# Tuning a minibinder against a Kosakonia DUF1795 protein

The target, a DUF1795 domain-containing protein from Kosakonia: MGSDRFLEGKAELLRGDEMSVQKLDFYADDEGITTDLTLPAFGAQAVQCTALECDVADGNIRETLAFLIHQQYAIFEKAVIAAQNYTLSIYSAALSELTLIRIYLLPPEKRCFGLLFSNEIDPEHGIGMKFTGCDLTKIGSAETAFL

The starting binder, a 73-residue miniprotein: MSWLEYKFLFSNLKPSIFNKLVKDSKGKGAEGFLKAFTNYAIKEGYITEEEVKKMSRYQLIKKLYEISRDLPQ

Co-folded model of the target and the binder:
Amino acid sequence: MGSDRFLEGKAELLRGDEMSVQKLDFYADDEGITTDLTLPAFGAQAVQCTALECDVADGNIRETLAFLIHQQYAIFEKAVIAAQNYTLSIYSAALSELTLIRIYLLPPEKRCFGLLFSNEIDPEHGIGMKFTGCDLTKIGSAETAFL
Amino acid sequence: MSWLEYKFLFSNLKPSIFNKLVKDSKGKGAEGFLKAFTNYAIKEGYITEEEVKKMSRYQLIKKLYEISRDLPQ
């Protein structure tokens, strides 16, 4: 009844995210392969999304991008909670705002990516988060996002 | 990696050391900095040339990051 149409709607949304990845312009240089990406859950500004030390945007990179685009609101919710807990734990302070600076795609593992945020309290160290799927696997200073 | 990543990775370096390594990179960007820091680490006795030969680029960057955190000032 309504469930068949609902599932079709979800399938089209996922396929739409894959088509959006196909429209992205990737550019390669000696640092890796990069595209500019806007994730509305994190803000209106585009950020660089990079696979470091890679020279081709293969299927795993593109799948991780599509996953991130599709799940961005769930990921954002977890990132905010994690950053709040981290800021309280490390700095004994409340988080004032969370600003995404750069995204790292971490092949060859599927759906593994890093998020780099500014850190108003400690700008020289940032806040880095590593995810597998929607699960936060590590949080720390900026290098956590890309090492 | 770009200068963005390196500034975060090596934020604990004493400014005089960081500036020397930037100068020694001779305007060759992040690759020049990596080479300069590797040479510095060898010269100061933190790693050997033989150890570096056995490392991937990722392993080398991670080792230099660890060295940068262990430089007391």

The target's site combined strand residues (L52, I101, R102, Y104, L116), a helical patch (A142, E143, F146) with L147 just beyond it, and loops carrying D30, E31, E53 and P123 through G126. The binder faced it with its N-terminus, helix 1 and helix 5.

Every structure and outcome here was computed, and none was measured. A script chose the changes, applying each set to the current lead.

## 1. F8→R and S11→P

The model was given F8→R and S11→P, which appeared to impair binding severely. No reliable pose emerged. In helix 1, F8 had lain against target L116, A142 and the E124–G126 loop, while S11 hydrogen-bonded to the backbone of target E124. Arginine brings charge to a partly greasy pocket and proline cannot donate that bond, so either could have been responsible.

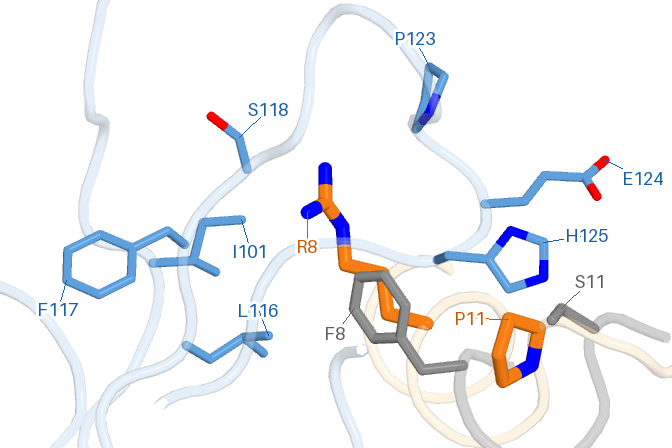
F8→R and S11→P near target L116, E124 and H125, with old side chains in gray, new ones in orange and target residues in blue. Here and below, any dashes link polar atoms that lie close in one sampled model; only those that persist from model to model count as bonds in the text.

## 2. L4→M, F8→M and Y58→H

The variant with L4→M, F8→M and Y58→H was predicted to be a far worse binder than the current lead. Its placement was uncertain. L4 had only grazed the target's strands, and Y58, in helix 5, had rested on target L147. Methionine kept position 8 hydrophobic but gave up the flat ring, one plausible cause among the three changes.

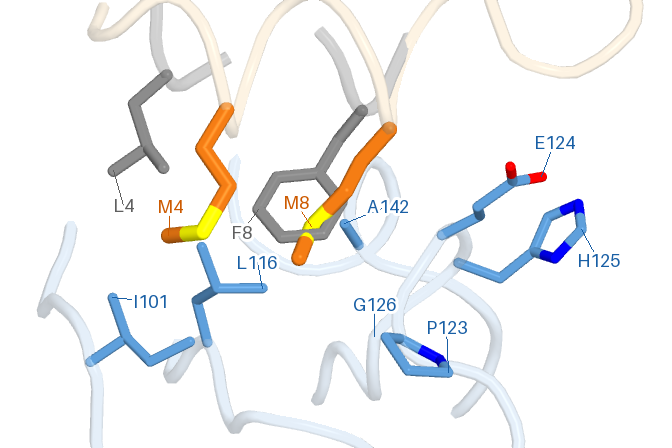
F8→M and L4→M beside target I101, L116, H125 and A142.

## 3. M1→F

With M1→F, predicted binding went up. The N-terminal methionine had touched target L52 and F146. Phenylalanine kept both, also leaned on target E31, and hydrogen-bonded to it through the backbone, as S2 had previously done. Elsewhere, binder S56 gained a hydrogen bond to target E53, and R57 a salt bridge to target D30. A rigid ring probably suited this hydrophobic patch better, and the design became the lead.

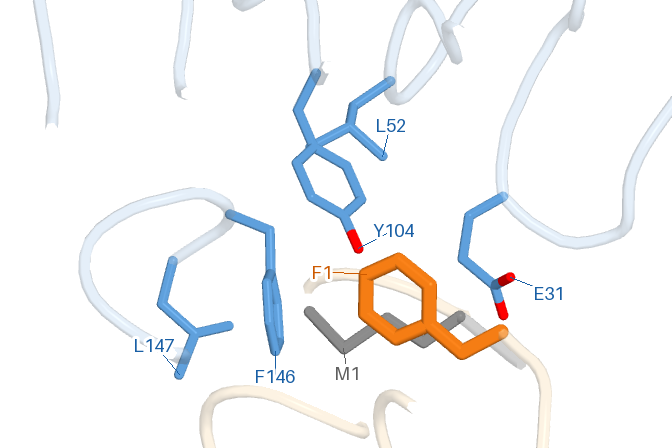
M1→F among target E31, L52, Y104 and F146.

## 4. R57→M

Modeling R57→M suggested a large loss of binding. From helix 5, the arginine had formed salt bridges with target D30 and E31, whereas methionine merely brushed target E53. Binder Y58 also lost its hold on target L52 and the F146 backbone. In this lead, the positive charge seemed to steady helix 5 against the acidic loop.

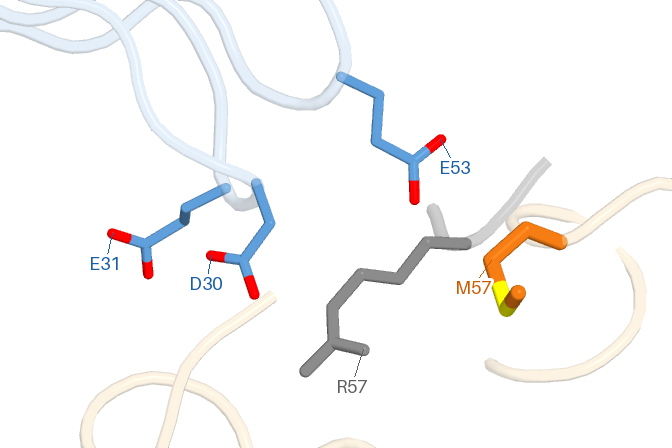
R57→M near target D30, E31 and E53.

## 5. L9→Y, R57→M and K62→M

The L9→Y, R57→M and K62→M variant was expected to bind much more weakly than the lead. The model could not place it with confidence. L9 had sat against target F146 and L147, and K62 against L147. R57→M had already been costly alone, so the other two changes could not be judged.

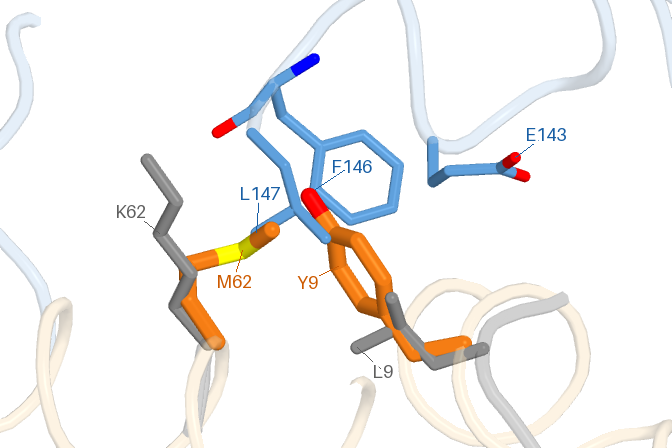
L9→Y and K62→M, laid onto the earlier pose, beside target E143, F146 and L147.

## 6. S2→G, F8→Y and S11→H

Making S2→G, F8→Y and S11→H raised predicted binding. Tyrosine kept the same partners as phenylalanine, and glycine gave up only a faint touch on target R102. S11 had by now become marginal, but histidine reached target E124 and H125, packing against both and hydrogen-bonding to the E124 backbone and to H125. That was the most visible gain, though no change was tested separately. All three were carried forward.

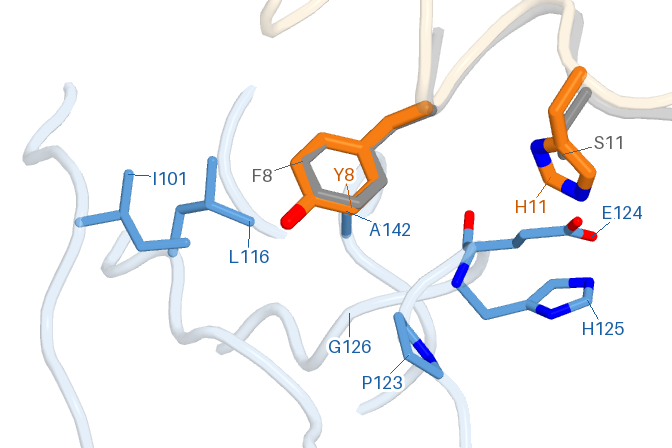
F8→Y and S11→H beside target L116, E124, H125 and A142.

## 7. Y58→F

In the model, Y58→F appeared to weaken binding. The ring still met target L52, E53 and L147 and now packed against F146, but its hydrogen bond to the backbone of target F146 disappeared. With only a hydroxyl removed, that bond was the likely loss in this pose.

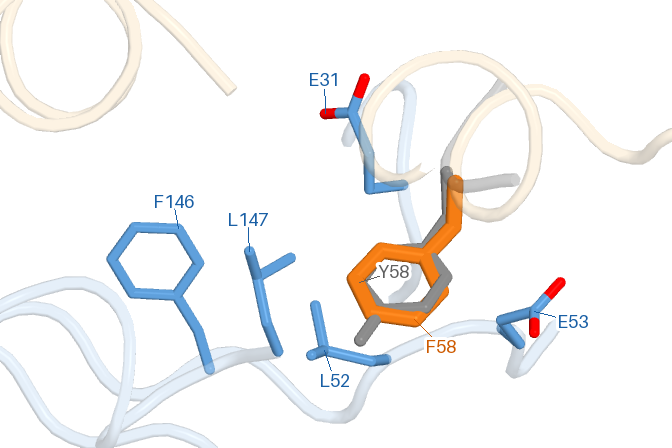
Y58→F among target L52, E53, F146 and L147.

## 8. R57→L

The R57→L variant came out as a poorer predicted binder than the lead. Leucine stayed in contact with target D30 but could not replace the salt bridges to D30 and E31. As in design 4, removing the charge with no other change was costly.

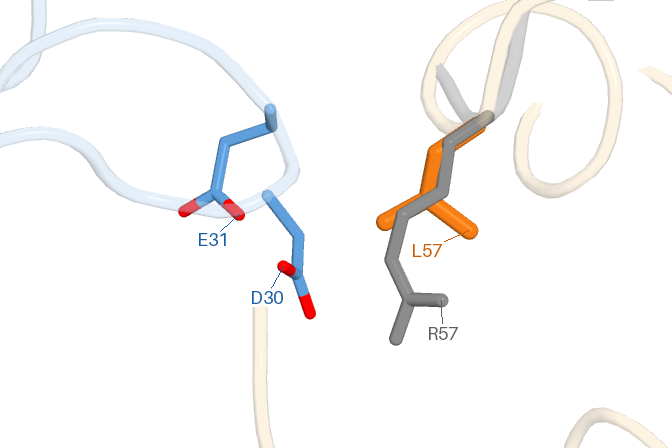
R57→L next to target D30 and E31.

## 9. F1→Y, S56→V and R57→M

With F1→Y, S56→V and R57→M, computed binding stayed about level. Y1 kept target L52 and F146, but its backbone hydrogen bond moved from target E31 to E53. M57 also settled against E53, while V56 lost serine's hydrogen bond to it. The shift toward E53 may have offset the missing salt bridges. The lead was unchanged.

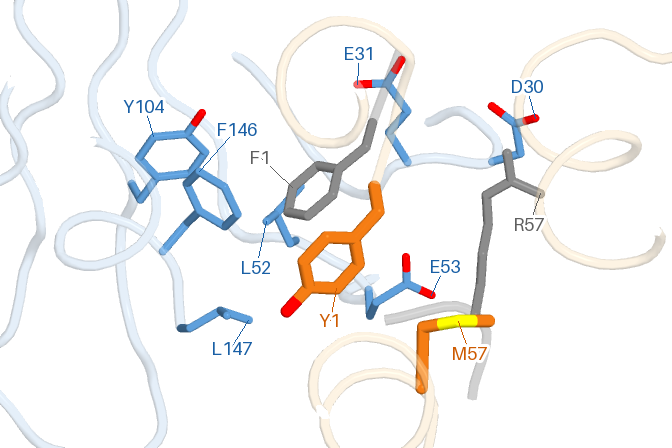
F1→Y and R57→M near target D30, E31, L52, E53 and F146.

## 10. F1→M, H11→F and R57→Y

Modeled together, F1→M, H11→F and R57→Y appeared to reduce binding. M1 kept target L52 and F146 but lost E31 and Y104. F11 lay against target E124 and H125 without histidine's hydrogen bonds, and Y57 traded the salt bridges for a hydrogen bond to target E53. Each change gave something up, so the blame could not be assigned.

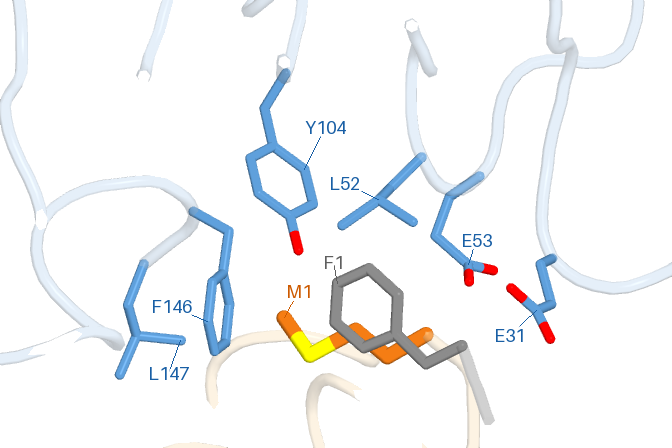
F1→M among target E31, L52, E53, Y104 and F146.

## 11. Y8→N, L9→R and K62→M

The Y8→N, L9→R and K62→M variant was a far weaker binder than the lead by prediction. It had no dependable pose. Small, polar asparagine would probably underfill the pocket at target L116 and A142, and arginine would put charge where L9 had met target F146 and L147. The effect of replacing K62, which had touched target L147, remained unclear.

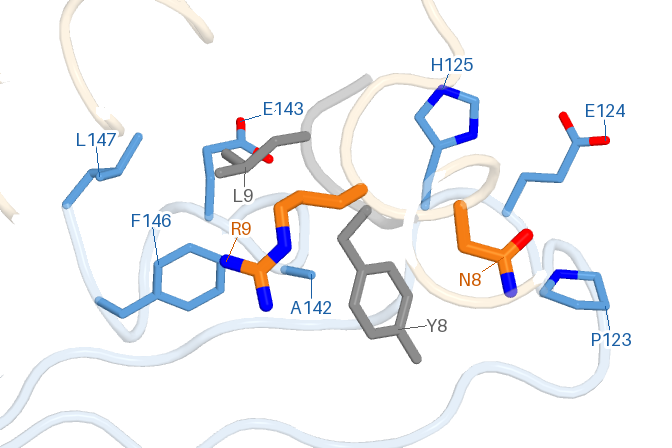
Y8→N and L9→R, laid onto the earlier pose, near target H125, A142, F146 and L147.

## 12. F1→Y, Q59→K and I61→E

Introducing F1→Y, Q59→K and I61→E lowered predicted binding. Y1 gained a hydrogen bond to the backbone of target F146 as binder Y58 lost its own. Position 59 stayed peripheral. In helix 5, I61 had rested against target E31, and glutamate put a like charge there, making repulsion a reasonable suspect.

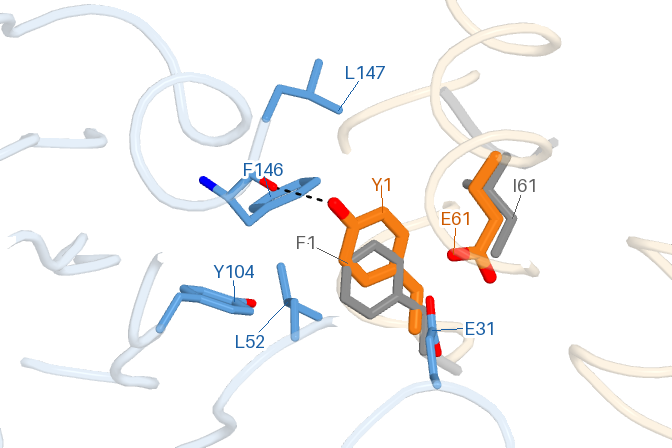
F1→Y and I61→E near target E31, L52 and F146.

## 13. R57→M, Y58→F and Y65→S

The model next received R57→M, Y58→F and Y65→S, which appeared to enhance binding. M57 left the target's D30 and E31 for E53, and F58 kept only target L52 and E53. S65 gave up tyrosine's contacts with target E143 and L147, including a hydrogen bond to E143. Meanwhile, binder F1 made a backbone-to-backbone hydrogen bond with target E31 and another from its backbone to E53.

Two of these changes had hurt on their own. Perhaps the smaller residue at 65 let the binder settle differently, but the contacts did not establish that. This design became the lead.

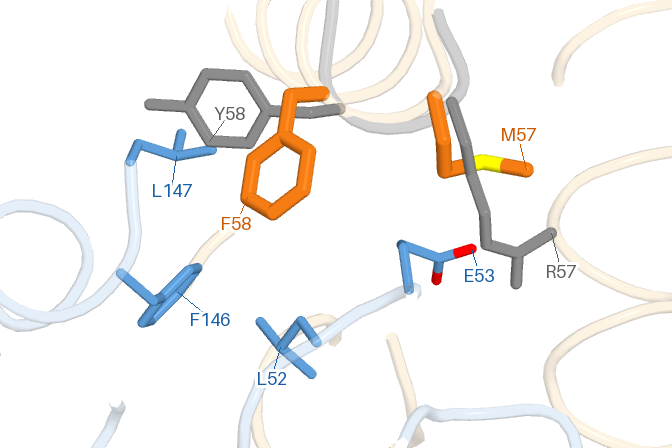
Y58→F and R57→M, with the old binder laid onto the new pose, near target L52, E53, F146 and L147.

## 14. G2→N, L4→Q and Y8→H

The variant carrying G2→N, L4→Q and Y8→H was predicted to bind far less well than the lead. No convincing complex resulted. G2 had hardly touched the target, but L4 had been nestled against target I101, R102 and L116, and Y8 shared L116. Making both more polar probably weakened this hydrophobic core.

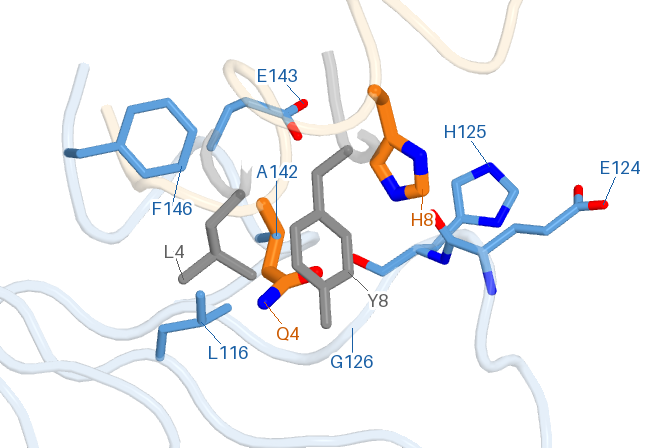
Y8→H and L4→Q, laid onto the earlier pose, near target L116, H125 and A142.

## 15. E31→K and I61→V

When E31→K and I61→V were made in the binder, predicted binding rose. The binder's own E31, in helix 3, had sat close to target D30, acid beside acid. Lysine only skimmed D30, so relief of repulsion was a likelier explanation than a new salt bridge. Neither residue at 61 made steady contact, and binder Y8 regained its touch on target G126. Both changes were kept, with their separate effects unknown.

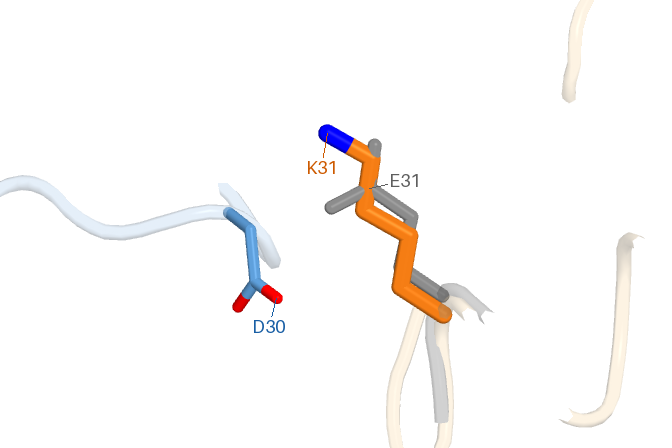
The binder's E31→K beside target D30.

## 16. L9→T, F58→Y and K62→Y

As modeled, L9→T, F58→Y and K62→Y appeared to impair binding. Threonine loosened the contact L9 had made with target F146, and Y62 scarcely reached target L147, where lysine had packed. The restored hydroxyl at 58 bonded to the backbone of target L52 rather than F146. Thinner packing may have outweighed that bond.

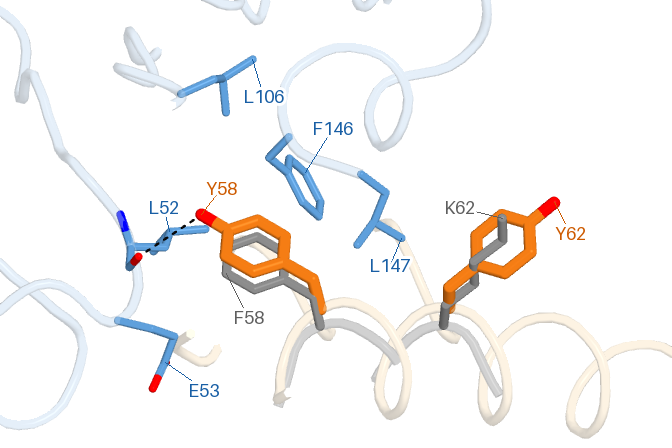
F58→Y and K62→Y near target L52, E53, F146 and L147.

## 17. G2→R and Y8→I

The G2→R and Y8→I variant was a much worse predicted binder than the lead. Its pose could not be trusted. Branched isoleucine probably could not span target L116, A142 and the E124–G126 loop as the ring had. A bulky arginine replacing G2, close to target E31, may also have contributed.

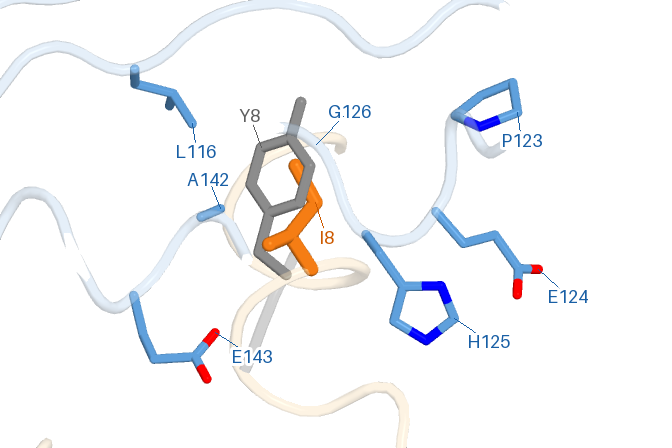
Y8→I among target L116, E124, H125, G126 and A142.

## 18. E5→I and F58→Y

With E5→I and F58→Y, expected binding fell sharply. The model found no firm placement. In helix 1, E5 had formed a salt bridge with target R102 and a hydrogen bond with Y104, despite lying near the target's acidic E31. Isoleucine could make neither. Tyrosine at 58 had been compatible with earlier poses, so E5→I was the stronger suspect.

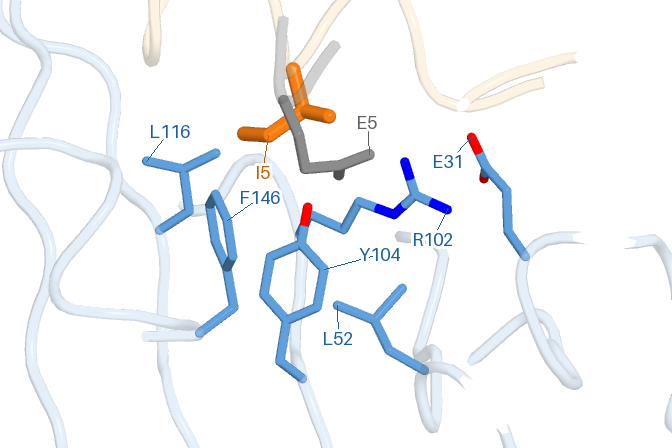
E5→I among target E31, R102, Y104 and F146.

## 19. E5→D, L9→F and F58→D

Modeling E5→D, L9→F and F58→D pointed to greatly weakened binding. The pose was again unresolved. Aspartate at 5 kept the charge but may have fallen short of target R102 and Y104. F9 added bulk against target F146, and D58 replaced a ring on target L52 with an acid beside target E53. Any of these could have mattered.

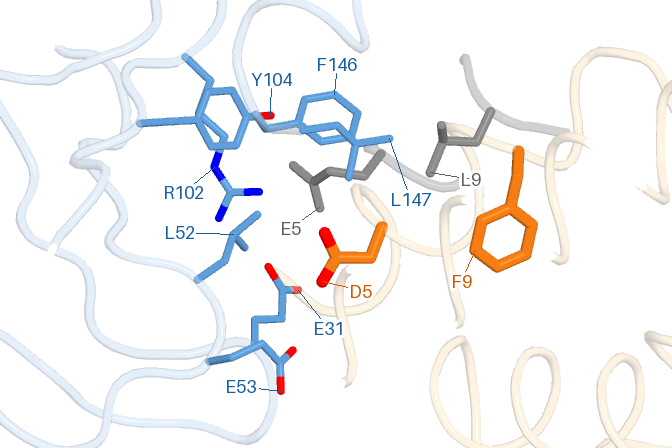
E5→D and L9→F, laid onto the earlier pose, near target R102, Y104 and F146.

## The final design

Design 15 was the best overall, with a confidently modeled interface and far better predicted binding than the start. It carried M1→F, S2→G, F8→Y, S11→H, E31→K, R57→M, Y58→F, I61→V and Y65→S.

Its sequence: FGWLEYKYLFHNLKPSIFNKLVKDSKGKGAKGFLKAFTNYAIKEGYITEEEVKKMSMFQLVKKLSEISRDLPQ

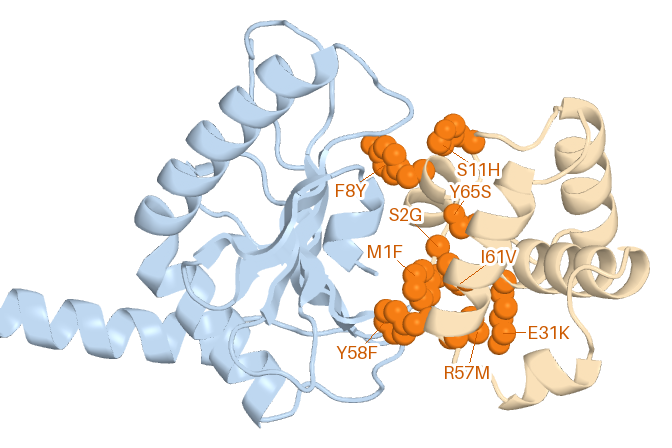
The final complex, with the target in pale blue, the binder in pale orange and side chains that differ from the start as orange spheres.

## What this target wants

The predictions favor an interface carried by the binder's N-terminus and helix 1. They favor an aromatic ring at position 1 against target L52 and F146, and phenylalanine or tyrosine at 8 between target L116, A142 and the E124–G126 loop. Glutamate at 5 pairs with target R102 and Y104, leucines at 4 and 9 cover target L116 and F146 respectively, and histidine at 11 hydrogen-bonds to target H125. Only position 1 among these was changed alone, so the other preferences are inferences.

Helix 5 depends on context. With Y65 present, the predictions favored R57 and Y58 over single replacements, yet M57, F58 and S65 together did better, packing around target L52 and E53 while K62 touched target L147.

The predictions argue against shortening or removing the acid at 5, putting anything smaller or charged at 8, and adding acids near the target's D30, E31 and E53.